A helical tyrosine, with an arginine right beside it, marks this site on an archaeal ribonuclease PIN domain-containing protein. The binder was a 68-residue miniprotein. Both the structures and the verdicts on whether binding rose, fell or held steady came from computation, not experiment.

Target sequence: MGNKSIYLLDTMVILSGFYRAHNRKFITTSKVRNEVWHRNPSKIDILLVTNQLEILDPEPQYVKKAITHSRTLGEEGKLSDSDISLIALAMQLRDSNKEVIVFTDDYSIQNVLKSLGIVYKPITSLGIRKMFKWKYVCVACKSSFSRKVEICPKCGSKIVRLPEEIKNH

Starting binder: QISREDAIELVKVMKDESKKNGLTKFAAALDRLEKSEGLVEDVEDAIFLFEREMRKKDPNYKFKYYRR

Predicted complex (target, then binder):
């Protein structure tokens, strides 16, 4: 590797094709990998076997720190478990004296990282071939919503988020 | 864009070349891609990443069976 900085990618950055613009290794967490996998298992599979993406998970103590810090900022309710895992990993790597850059367009992730003094960069028009948005789905009744809801308004069950490709027309 | 049948043929060629070049894990991932519902969506990215892998030994490598 000819680059000292560690590049951490969130779900939408991976799905956008960001890796095509940069010939290097990227890192993400298993929770982020799982979100990508549910949308596009072959993409994540190929990225892993070509060493374009490596999976690294934070220790539980860093997950707790990320939750606590996010809660202090009022951002915890806006962040998924995947988002928290990525923030936690960034904290852990920084504490290990690694230069870390988190690539994300998520405003809540950016706010938490900014408060922690961790470098982040949005992705803008850099080789992005596909655009995605979050769709929120009830695990019990399978009702789906285009806006973030914390619990299902129909049955009160857990909501999970899934990437949905934005197609024009 | 590309038909599923055409995508299958491209993946078969990439699998054969991967095996010949010792890219055993990549060949296995391509086998899973061939059987996936997302084959047509992903085959262009697979070709892009395959070329990147092959260029580690041959910087001028191009996958000549694909037209863009």
């Amino acid at each position: 590797m000819g680059n000292k900085s560690i590049y951490l990618l969130d779900t939408m950055v991976i799905l956008s094709g960001f890796y095509r613009a940069h010939n290097r290794k990227f890192i993400t967490t298993s929770k982020v990998r799982n979100e990508v996998w549910h949308r596009n298992p072959s993409k994540i599979d190929i990225l892993l076997v070509t060493n374009q993406l490596e999976i690294l998970d934070p220790e539980p103590q860093y997950v707790k720190k990320a939750i606590t810090h996010s809660r202090t900022l009022g951002e915890e309710g806006k962040l998924s478990d995947s988002d928290i895992s990525l923030i936690a990993l960034a904290m852990q790597l920084r504490d290990s004296n690694k230069e870390v850059i988190v690539f994300t367009d998520d405003y809540s992730i950016q706010n938490v990282l900014k408060s922690l003094g961790i470098v982040y960069k949005p992705i803008t028009s850099l080789g992005i071939r596909k655009m995605f948005k979050w769709k929120y789905v009830c695990v019990a009744c399978k009702s789906s919503f285009s806006r973030k809801v914390e619990i299902c308004p129909k049955c009160g069950s857990k909501i999970v988020r899934l990437p949905e490709e934005i197609k024009n027309h | 864009q590309i038909s599923r049948e055409d995508a299958i043929e491209l993946v078969k060629v990439m699998k054969d070349e991967s095996k010949k070049n010792g890219l055993t894990k990549f060949a296995a991932a391509l086998d899973r891609l061939e059987k996936s519902e997302g084959l047509v969506e992903d085959v262009e990215d697979a070709i892009f990443l395959f070329e990147r892998e092959m260029r580690k030994k041959d910087p001028n490598y191009k996958f000549k069976y694909y037209r863009r």

The binder engaged the target through its second and third helices. Helix 2 lay against target S42, D45, I46, V49 and T50, while helix 3 reached that tyrosine and arginine, Y19 and R20, along with basic target residues R39, K43 and K130. Each mutant was built on and compared with the template, meaning the best design up to that point.

Following M14→A, the binder was predicted to bind the target more tightly. This position is in binder helix 1, and neither methionine nor alanine kept up any contact with the target. Alanine favors helices, so an effect on the binder's own fold is possible, but the contacts offered no explanation. The mutant became the template.

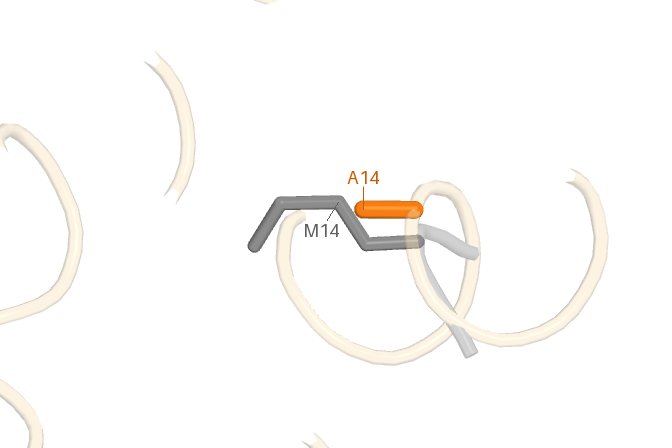
M14→A, with no target residue near enough to draw; close-ups show the old side chain in gray, the new one in orange and target residues in blue. Only one of the repeated predictions is pictured each time, with dashes for its possible hydrogen bonds; the text counts only contacts that most of the models share.

When L33→Y/E41→T was modeled, the complex was greatly destabilized. Binder L33, in helix 2, had rested against target S42, and binder E41, in helix 3, had formed salt bridges with target R39 and K130. The mutant could not be placed on the target reliably. A bulkier ring at 33 or the lost charge at 41 could have been responsible, and the pair was dropped.

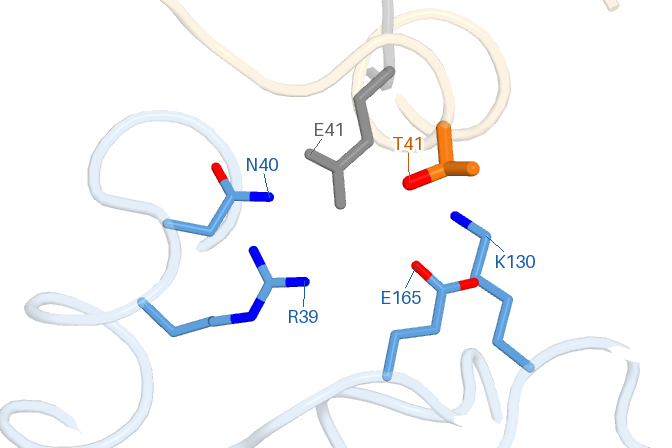
The E41→T substitution with target R39, N40, K130 and E165.

Relative to the template, E41→L made the predicted interaction weaker. Leucine only grazed target R39, N40 and K130, with no means of forming the glutamate's salt bridges. Removing the acid also ended a like-charge approach to target E165, but that relief apparently did not cover the loss. The template kept E41.

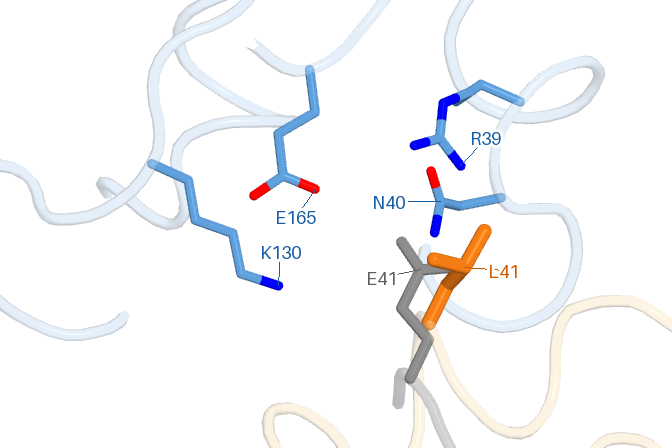
E41→L with target R39, N40, K130 and E165.

In the model, F48→Y appeared to leave the binder much worse at binding. The phenylalanine, in binder helix 3, lay against target R20. Tyrosine retained that packing and added a hydrogen bond to the R20 backbone, so the contacts alone did not account for the drop. One possibility is that the hydroxyl cost more to strip of water than the bond repaid. F48 stayed.

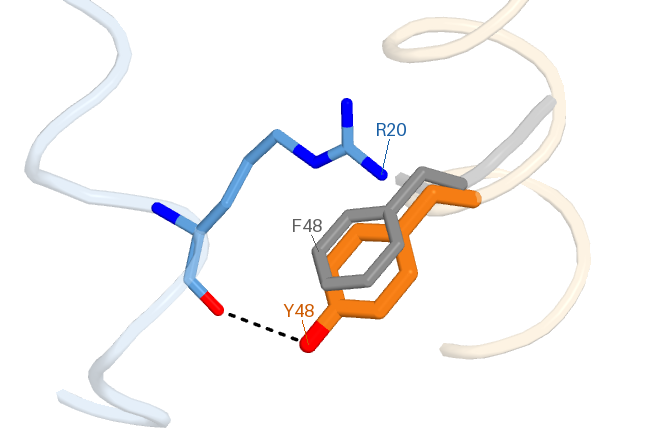
F48→Y beside target R20.

All told, the L39→T/D42→N mutant was expected to bind more strongly. Binder position 39, in helix 3, had no lasting target contact as either residue. At binder position 42, asparagine preserved the aspartate's hydrogen bond to target N40, so that bond did not need a charge. The unchanged contacts left the gain unexplained, and neither substitution could be credited alone. Both went into the template.

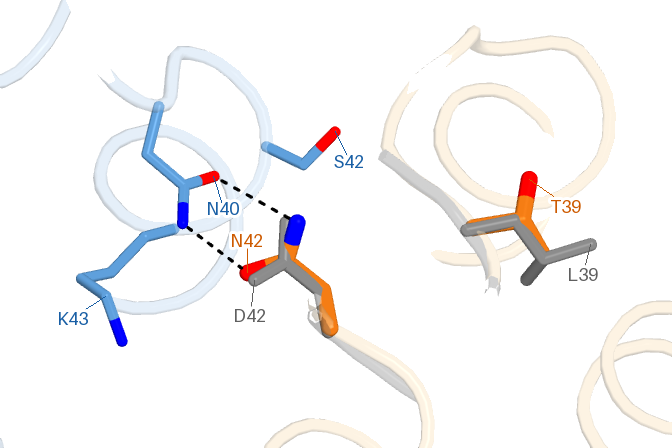
L39→T/D42→N with target N40, S42 and K43.

With F48→Y made on this updated template, the binder was predicted to hold the target far less tightly. Tyrosine again sat against target R20 and hydrogen-bonded to its backbone, where phenylalanine had simply packed. The changes earlier in helix 3 had evidently not made the hydroxyl any more welcome, and it was discarded.

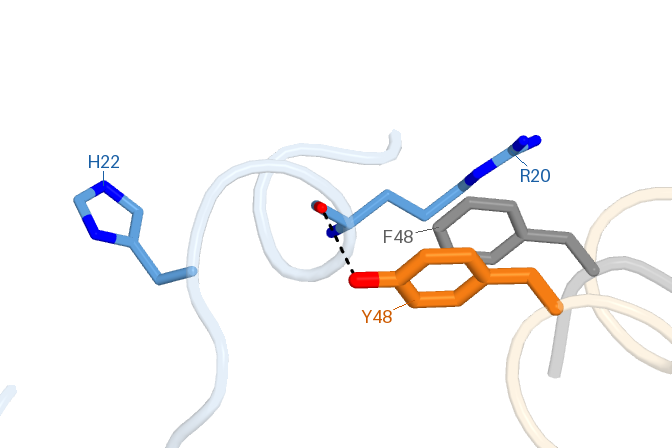
F48→Y with target R20 and H22.

When F26→L was modeled, the complex was stabilized. The phenylalanine, in binder helix 2, had packed against target I46 and T50, whereas leucine only brushed I46, V49 and T50. Elsewhere, binder K25 settled onto target V49 and binder N42 onto target S42, while binder S36 lost its hydrogen bond to target S42. The smaller side chain may have let the helices seat better, even though it touched less itself. L26 was carried forward.

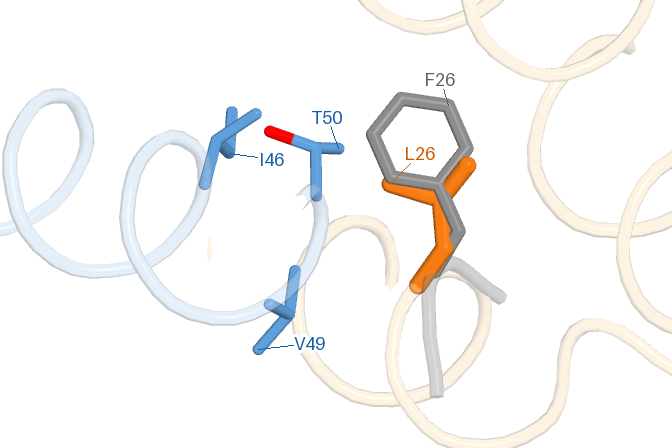
F26→L with target I46, V49 and T50.

Against the template that now carried L26, F48→Y made the computed interaction much weaker. As before, the ring stayed on target R20 and tyrosine added a backbone hydrogen bond. Seeing this in different backgrounds suggested a preference belonging to the position itself, and showed that an extra hydrogen bond need not be a gain. Phenylalanine was retained.

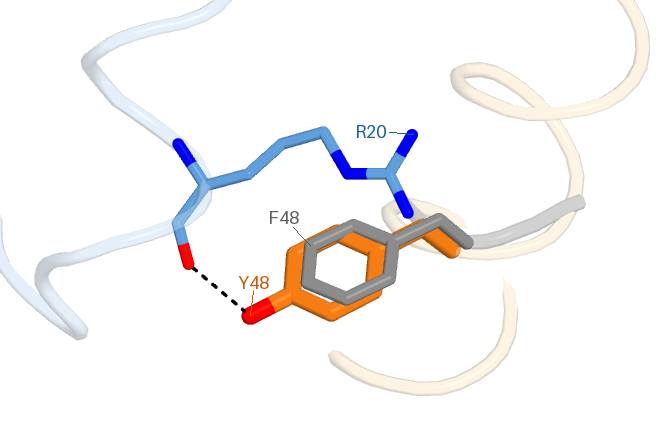
F48→Y next to target R20.

E41→Q appeared, in the model, to leave the binder worse at binding. Glutamine is nearly the same shape as glutamate but neutral, and it made only glancing contact with target R39 and N40 in place of the salt bridges to R39 and K130. Binder R52 picked up a hydrogen bond to the backbone of target H22, which was not enough to compensate. This pointed to the charge at 41 as important, and the template was unchanged.

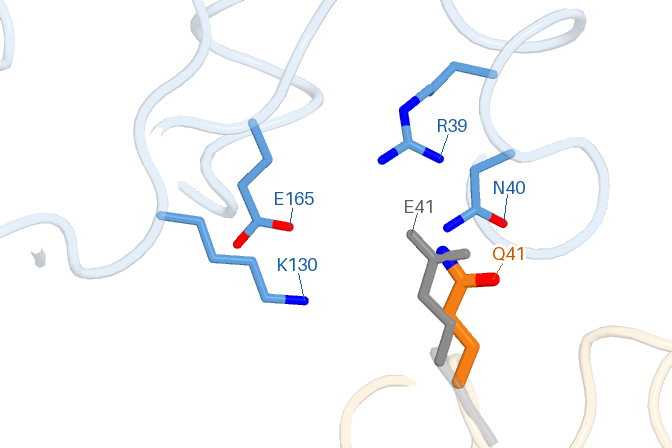
E41→Q with target R39, N40, K130 and E165.

Overall, the R32→E mutant was predicted to bind far more weakly. Binder R32, in helix 2, had formed a salt bridge with target D45, and after the substitution no trustworthy bound arrangement emerged. The likely reason was that reversing the charge turned an attraction into a repulsion between acids. The arginine was kept.

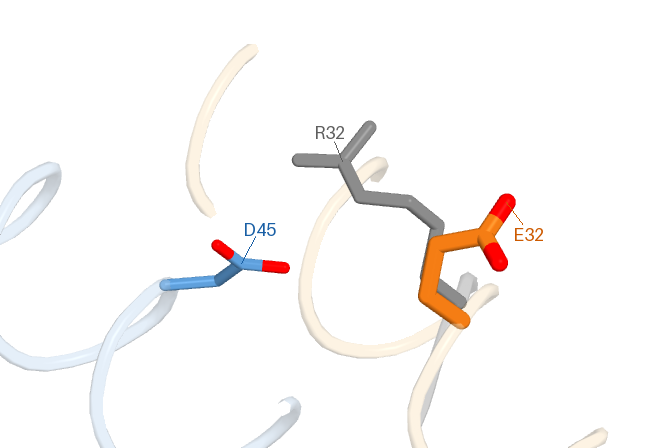
R32→E opposite target D45.

Following L33→M, the binder was expected to bind about as tightly as the template. By this stage binder L33 only skimmed target S42 and I46, and the longer, more flexible methionine packed against both. Binder L26 also closed onto target I46, binder L49 reached target Q52, and binder S36 recovered its hydrogen bond to target S42. These extra contacts brought no clear benefit, so leucine stayed.

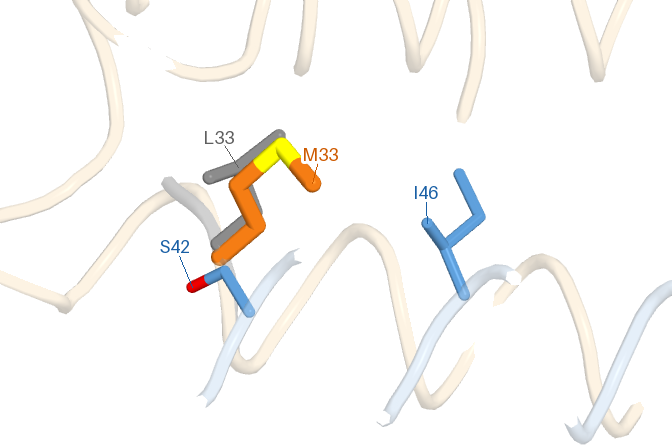
L33→M with target S42 and I46.

When K62→R was modeled, the complex was essentially unaffected. This residue sits in a loop near the binder's C-terminus, and neither side chain held a contact with the target. That was a reasonable result for exchanging one positive residue for another away from the interface. The substitution was not adopted.

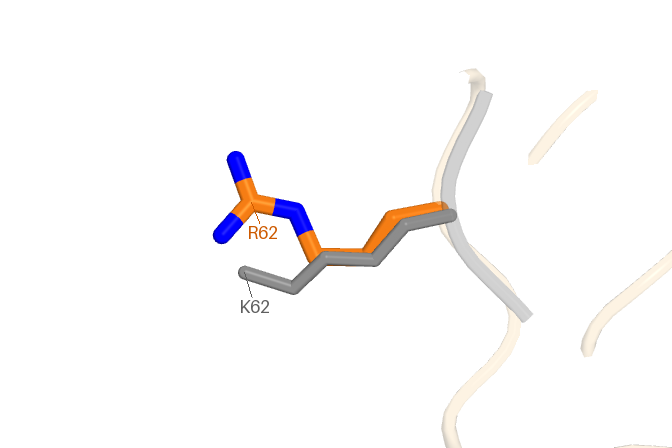
K62→R, with no target residue close enough to be drawn.

Relative to the current template, E41→L made the predicted interaction far weaker. The glutamate had still been paired with target R39 and K130, and this time the leucine mutant had no dependable position on the target. The penalty was larger than on the earlier template but ran in the same direction, consistent with a greasy side chain being a poor partner for charged neighbors. E41 remained.

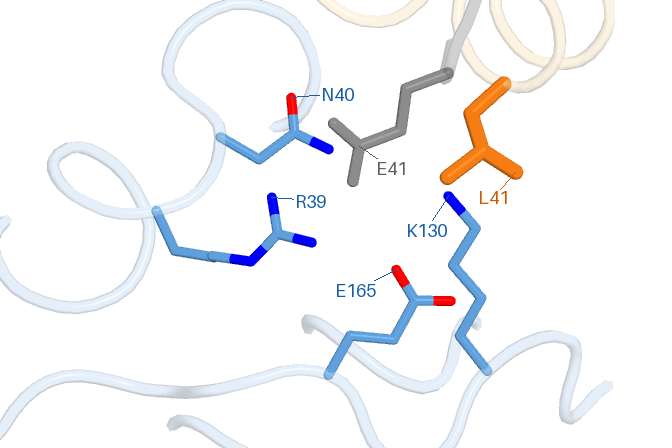
E41→L, laid onto the earlier design's pose, with target R39, N40, K130 and E165.

In the model, N42→G seemed to leave the binder worse at binding. The asparagine had hydrogen-bonded to target N40 and packed against target S42. Glycine lost the bond and hardly reached S42, although binder L33 now packed there. The missing side chain probably mattered, and glycine's flexibility may also have loosened helix 3. The template kept N42.

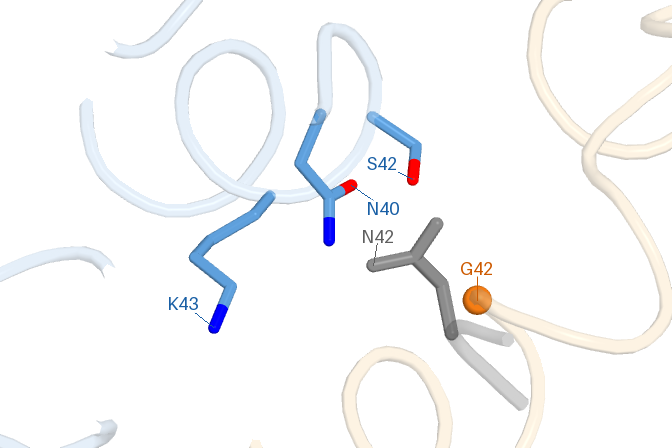
N42→G with target N40, S42 and K43.

On balance, the D45→W mutant was computed to bind much more weakly. Binder D45, in the middle of helix 3, had packed against and hydrogen-bonded to target Y19 while forming salt bridges with target R20 and K43. Tryptophan gave all of that up to lie against target S42, K43 and I46, and binder L49 gained contact with target Q52. A broad ring was apparently no replacement for a small acid matched to its polar surroundings, and it was rejected.

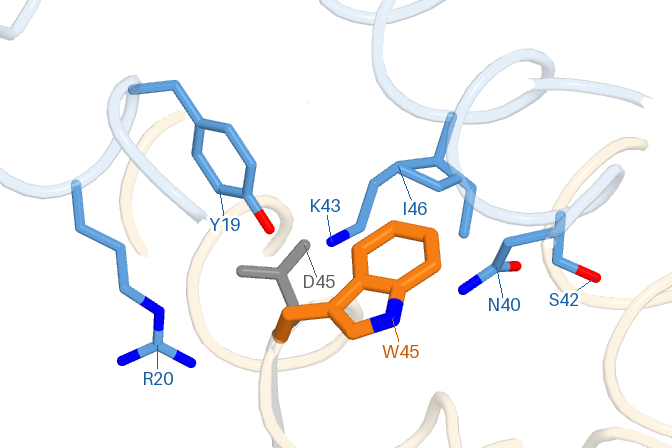
D45→W with target Y19, R20, N40, S42, K43 and I46.

After A29→L, the binder was predicted to bind far less tightly. The alanine, in binder helix 2, had sat against target V49, and leucine extended the packing to target D45 and I46. However, binder K25 came off target V49, binder L49 came off target Y19, and binder R52 lost its hydrogen bond to the Y19 backbone. The larger side chain seems to have acted as a wedge, disturbing both contacting helices. A29 was kept.

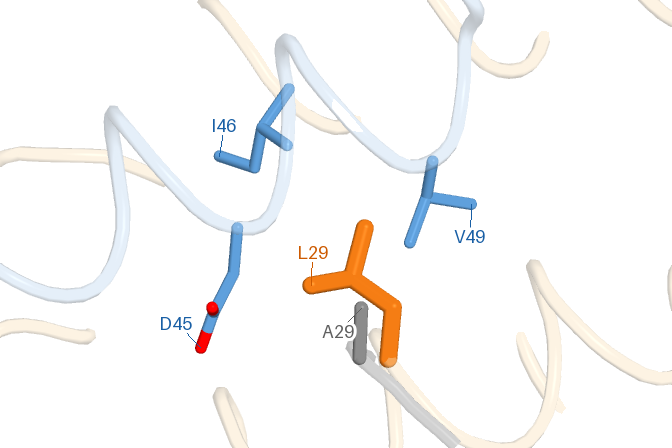
A29→L with target D45, I46 and V49.

When E41→D/F48→Y was modeled, the complex was strongly destabilized. Aspartate kept the charge at binder position 41 but, being shorter, lost the salt bridges and only just reached target K130. Tyrosine again packed on target R20 and bonded to its backbone. Binder L49 traded target Y19 for Q52, and binder R52 lost its hydrogen bonds to the target Y19 and R20 backbone. Because F48→Y was already very costly alone, the aspartate's share could not be judged. Neither was kept.

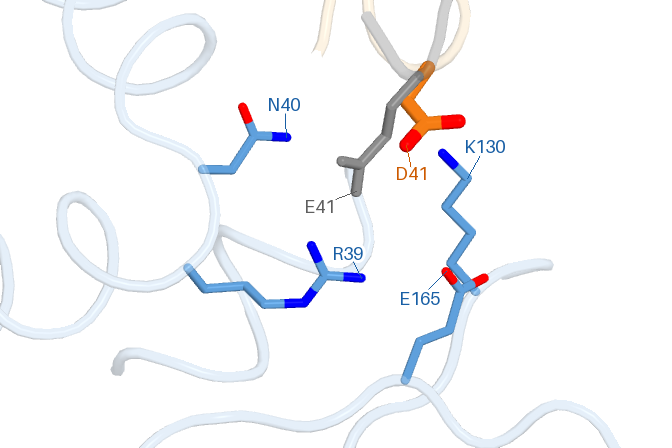
The E41→D substitution with target R39, N40, K130 and E165.

The best design overall was therefore M14→A/F26→L/L39→T/D42→N, which was predicted to bind far better than the starting binder, with a confidently modeled interface.

Final binder: QISREDAIELVKVAKDESKKNGLTKLAAALDRLEKSEGTVENVEDAIFLFEREMRKKDPNYKFKYYRR

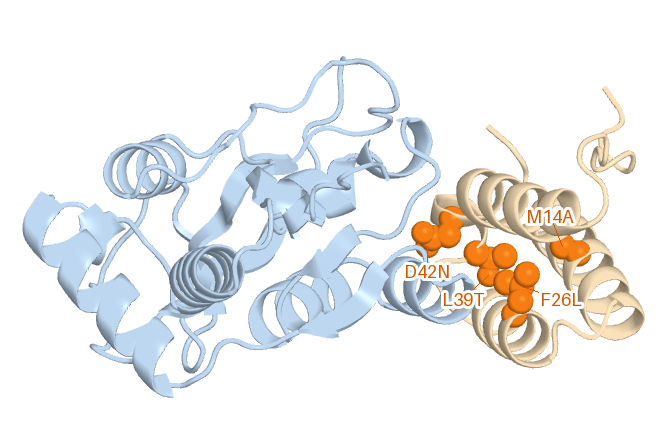
The final complex, with the target in pale blue, the binder in pale orange and side chains that differ from the start as orange spheres.

For this target, the predictions favored matched charges around a snug nonpolar patch. The binder did best with glutamate at 41 for target R39 and K130, aspartate at 45 for target Y19, R20 and K43, and arginine at 32 for target D45. They also favored phenylalanine at 48 against target R20, a hydrogen-bonding side chain such as asparagine at 42 for target N40, and modest bulk facing target I46 and V49, with alanine at 29 and leucine at 26. Leucine and methionine served about equally at binder position 33.

The final model also had binder K25 on target V49, E44 paired with target R129, L49 on target Y19, I46 and L47, R52 bonded to target Q52 and the Y19 and R20 backbone, and E53 on target T50, though none of these was varied. The changes the predictions argued against were removing or reversing the paired charges, adding a hydroxyl at binder position 48, putting glycine at 42, and forcing larger side chains into 29 or 45, even when those offered new contacts.